Nanobody design against a Pseudonocardiaceae MerR family regulator

The target was a DNA-binding transcriptional regulator of the MerR family, from Pseudonocardiaceae.

Target sequence: MTSTELMTVGELSRRTGVPIKTLRQYTDWGMVYTVGRSATNYRLFDTDALWCVHLIGQLRGLGLTVAEIRELAGAGAPVAPRLAELLRVSRARLDQRIAELRRTLRRIDEFEAAHHAELTGRDDACWAGDPRCAANG

Starting nanobody, numbered sequentially along the chain: QVQLQESGGGLVQPGGSLRLSCAASGSVSSIYANGWYRQAPGKQRELVAAITMKGSTYYADSVKGRFTISRDNAKNTVYLQMNSLKPEDTAVYYCTANTRSSDADYWGQGTQVTVSS

All structures and binding outcomes here were predicted by computation, and none was measured in an assay.

The first step was Y32I+Y58H+R100V, and its predicted affinity trailed the starting design's by far. No reliable pose emerged. Originally, Y32 in CDR1 and R100 in CDR3 both lay against target Y33, while Y58 in CDR2 covered target E5, L6 and D46 and hydrogen-bonded to D46. Shrinking all three may have removed too much contact surface.

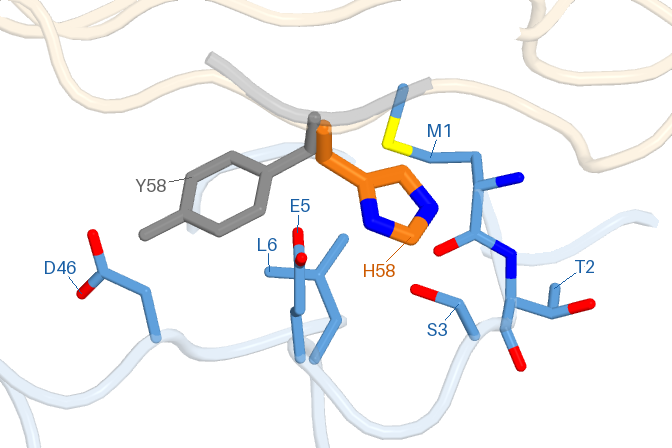
Y58H overlaid on the earlier pose near target E5, L6 and D46, with the old side chain gray, the new one orange and target residues blue. The close-ups each come from a single predicted structure, whose polar contacts are dashed; the text follows the consensus of the predictions, so the two can differ.

Under Y58I+R100V+D103Q, predicted affinity moved sharply downward, and the model could not place the binder with confidence. Besides losing the ring at 58 and the long arginine at 100, this variant neutralized D103 in CDR3, which had formed a salt bridge with target R43.

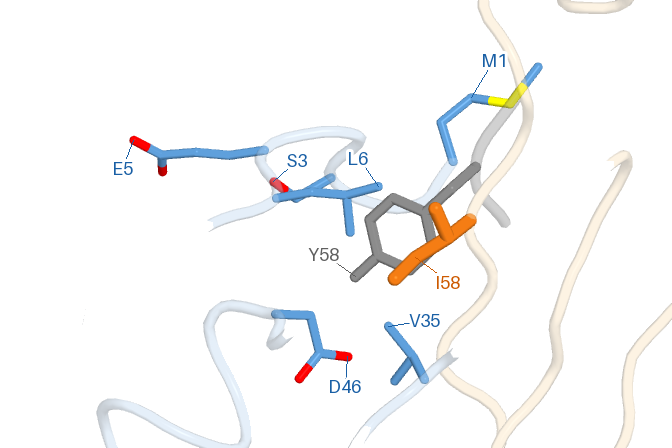
Y58I near target E5, L6 and D46.

Introducing A33K+R100K+D103N brought a steep decline in predicted binding, again without a trustworthy pose. Binder A33 in CDR1 had only grazed target T34 and V35, and a long, charged lysine may have fitted poorly there, though the other two mutations could equally have been responsible.

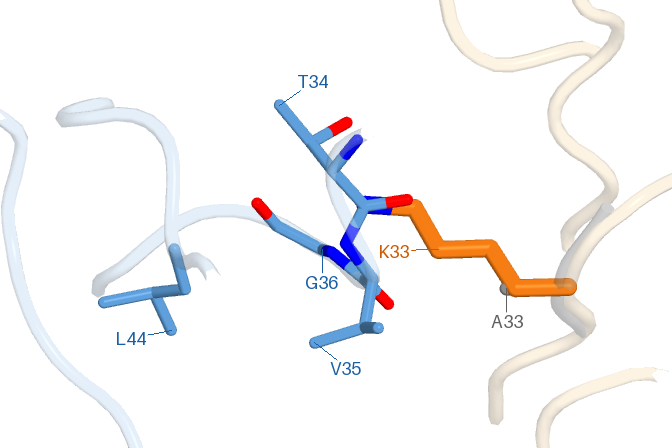
A33K overlaid on the earlier pose near target T34, V35 and G36.

The binder bearing Y32F+Y58S+D103S was predicted to stick far worse than the incumbent, which was still the starting design. Its placement was uncertain. F32 kept the ring that had met target Y33, but serines could offer neither the broad face of Y58 nor the charge D103 had presented to target R43.

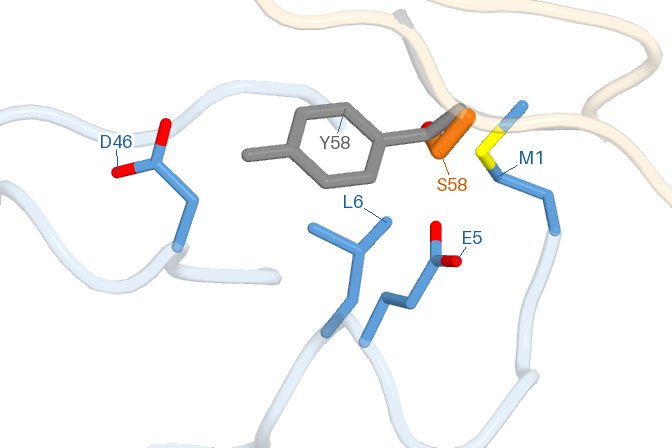
Y58S overlaid on the earlier pose near target E5, L6 and D46.

With A50V+D105E, the modelled association seemed to improve, and this became the incumbent. In CDR2, A50 had hardly reached target V35, whereas V50 packed against it. In CDR3, E105 only skimmed target G36 and R37, where D105 had made a salt bridge to R37. Binder Y32 also gained contact with target V35 and a hydrogen bond to target D46. Better nonpolar packing around V35 was a plausible cause, although neither mutation was tried alone.

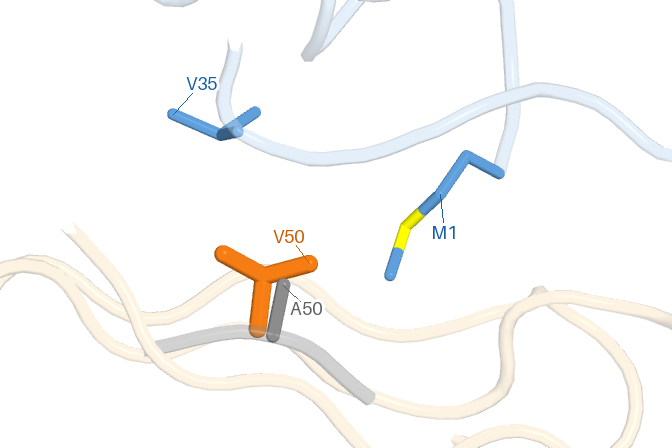
A50V near target V35 and M1.

The predicted affinity conferred by Y32E+K54S+R100S fell far short of the incumbent's, and the binder adopted a different pose. E32 merely brushed target G36 and R37, giving up tyrosine's contacts with target Y33, V35 and D46. K54 in CDR2 had formed a salt bridge with target D48, but neither S54 nor S100 kept a lasting contact. Losing these anchors together probably let the binder move.

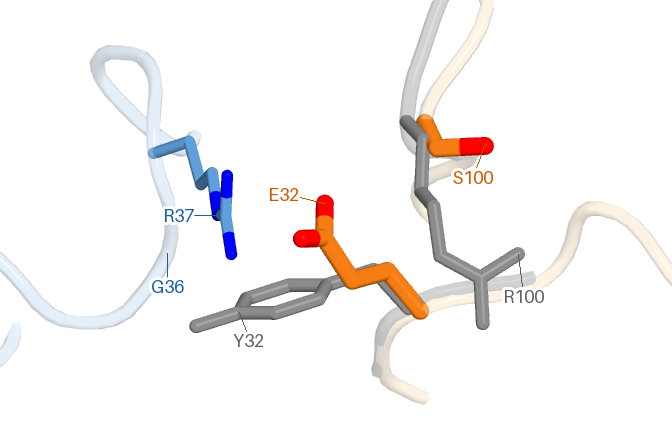
Y32E and R100S near target G36 and R37, with the old binder overlaid on the new pose.

Under Y32V+N98D, predicted affinity moved downward. V32 still met target Y33 but lost target V35 and the hydrogen bond to D46, as might be expected of a short side chain without a hydroxyl. In CDR3, D98 kept the hydrogen bond N98 had made to target T34 but no longer rested on V35. Both mutations thus withdrew packing from the same target valine.

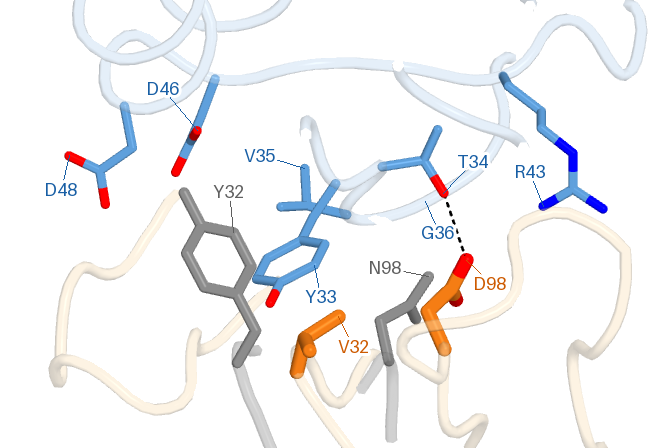
Y32V and N98D near target Y33, T34, V35 and D46.

Introducing V50A+Y59R+R100K gave a large decline in predicted binding, with a shifted pose. A50 lost the close fit against target V35, R59 in CDR2 lost tyrosine's faint touch on target M1, and K100 scarcely met target Y33. Binder Y58 also came away from target E5 and D46. Lysine preserved the charge at 100, so the weaker contact suggested that arginine's flat guanidinium group might matter against the aromatic ring.

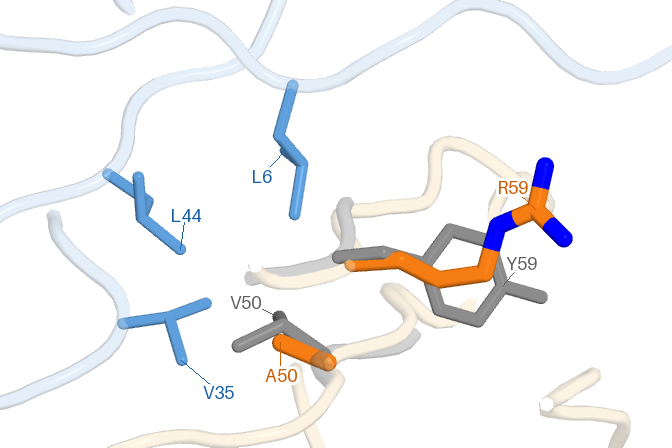
V50A and Y59R with target L6, V35 and L44, the old binder overlaid on the new pose.

The binder bearing Y32D+S102F+D103V was predicted to stick much worse than the incumbent, and no dependable pose was found. D32 put a negative charge where tyrosine had hydrogen-bonded to the acidic target D46. F102 added bulk in CDR3 where serine had lightly touched target T27 and D28. V103 removed a like-charge approach to target D28, but also the salt bridge to target R43.

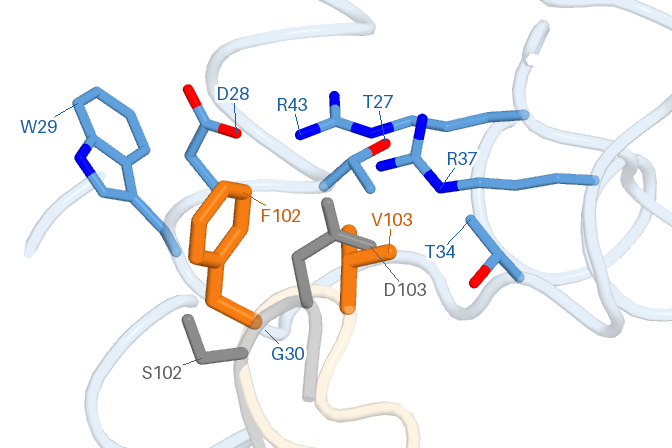
S102F and D103V overlaid on the earlier pose near target T27, D28 and R43.

With N98F+R100W, the modelled association seemed to deteriorate greatly. F98 lay on target V35 and G36 but could not make asparagine's hydrogen bond to T34, while W100 still met target Y33. Binder Y32 traded target V35 and D46 for T34, including a hydrogen bond to its backbone, and Y58 lost target E5. The two large rings may have pushed Y32 out of a better position.

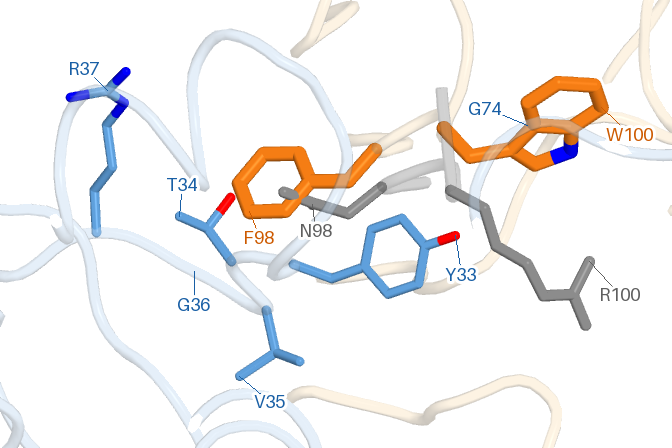
N98F and R100W near target Y33, T34, V35 and G36.

The predicted affinity conferred by Y58F+S102G+D103G exceeded the incumbent's, and all three mutations were carried forward. Y58 had by then been touching target M1, E5, L6 and D46, whereas F58 kept only the nonpolar L6. The two glycines lightly touched the target around T27 to G30 and T34, and binder Y32 gained packing on target D46. G103 gave up the salt bridge to target R43 but also removed the charge beside target D28. Earlier variants lacking that charge had fared poorly, though all carried other mutations, so glycine's small size or flexibility may have contributed too.

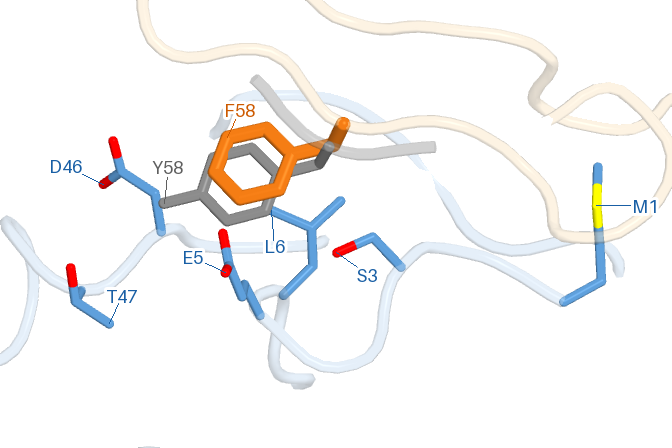
Y58F near target M1, E5, L6 and D46.

Under R100N+G102L, predicted affinity moved far downward. N100 still lay against target Y33, and L102 only grazed target D28 and G30. Elsewhere, binder N98 lost its packing on target T34 and V35, and Y32 lost its packing on target D46. A bulkier residue at 102 may have disturbed the seating of CDR3, though the loss of arginine could also have done so.

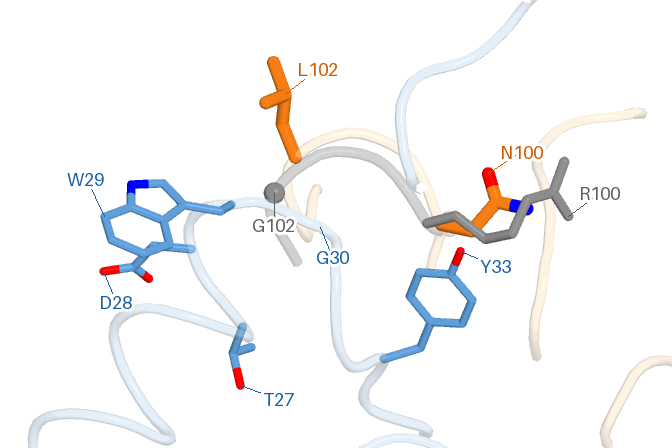
G102L and R100N near target D28, G30 and Y33.

Introducing F58T+R100Y brought a decline in predicted binding. T58 still met target L6 and Y100 still met target Y33, while binder Y32 exchanged packing on target D46 for T34. These modest contact changes did not clearly explain the result, although threonine offered leucine less nonpolar surface than phenylalanine had.

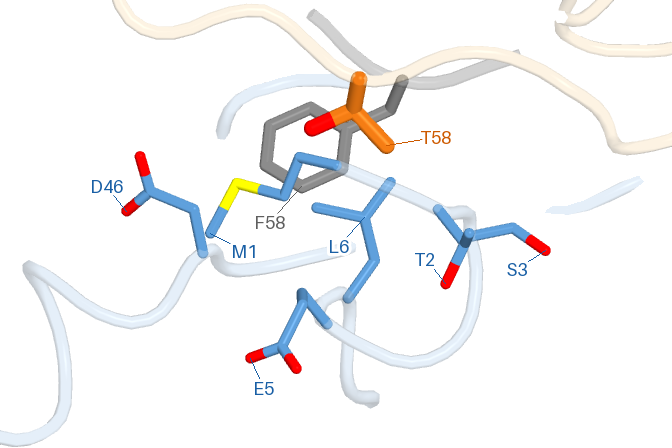
F58T near target E5, L6 and D46.

The binder bearing Y32N+A33L+G102L was predicted to stick far worse than the incumbent and could not be placed reliably. Asparagine was probably too short to span target Y33, V35 and D46 as tyrosine had. Binder A33 already fitted against target V35, so leucine may have crowded that spot, and L102 again put bulk into the CDR3 loop.

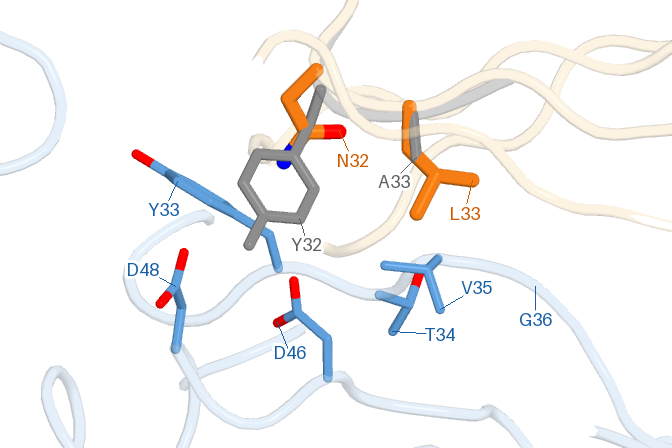
Y32N and A33L overlaid on the earlier pose near target Y33, V35 and D46.

With M53S+T57L+T99L, the modelled association seemed to improve, and the variant replaced the incumbent. Position 53 in CDR2 and position 99 in CDR3 made no consistent target contact before or after. T57 in CDR2 had made none either, but L57 packed against target M1, and its backbone hydrogen-bonded to the backbone of target T2 and T4. Leucine may have helped hold the target's N-terminal segment alongside CDR2, although indirect effects of the other two mutations could not be excluded.

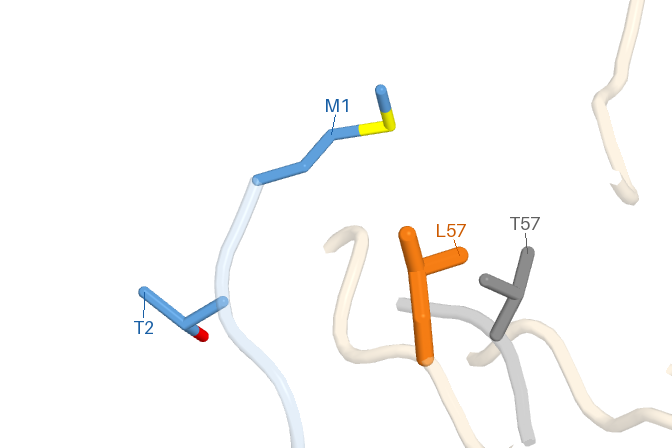
T57L near target M1 and T2.

That variant was the best overall, carrying A50V+M53S+T57L+Y58F+T99L+S102G+D103G+D105E. It was predicted to bind far better than the starting design, with moderate confidence in the interface.

Final sequence: QVQLQESGGGLVQPGGSLRLSCAASGSVSSIYANGWYRQAPGKQRELVAVITSKGSLFYADSVKGRFTISRDNAKNTVYLQMNSLKPEDTAVYYCTANLRSGGAEYWGQGTQVTVSS

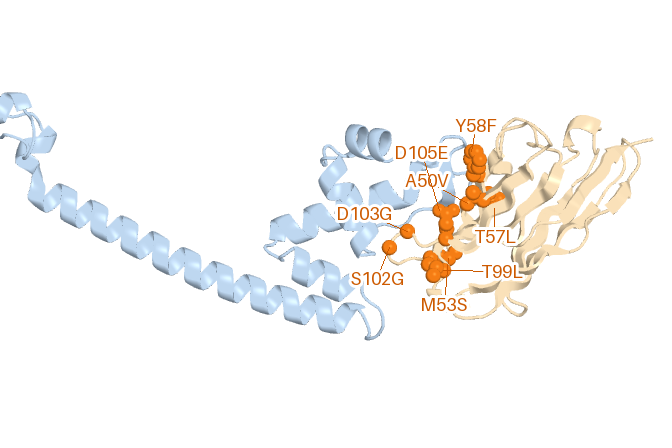
The final complex, with the target pale blue, the binder pale orange and the side chains that differ from the start as orange spheres.

The predictions favored close packing around target V35, supplied by a small A33, a nonpolar V50, Y32 and N98. Tyrosine at 32 also reached target Y33 and hydrogen-bonded to target D46, while the neutral amide at 98 hydrogen-bonded to target T34. Arginine was favored at 100, against target Y33. Every variant that replaced Y32 or R100 fared worse, though always with other mutations present.

At the target's N-terminus, the predictions favored nonpolar side chains, with L57 on target M1 and F58 on target L6, alongside binder S56 on target T4. Complementary charges completed the final model, K54 pairing with target D48 and E105 with target R37. From the framework, Y37 hydrogen-bonded to the backbone of target R37 and Q44 rested on target A39. Glycines were favored at 102 and 103, even at the cost of the salt bridge to target R43. The changes that the predictions suggested avoiding were bulk at binder positions 33, 98 and 102, acidic residues at 32, and loss of the phenyl ring at 58.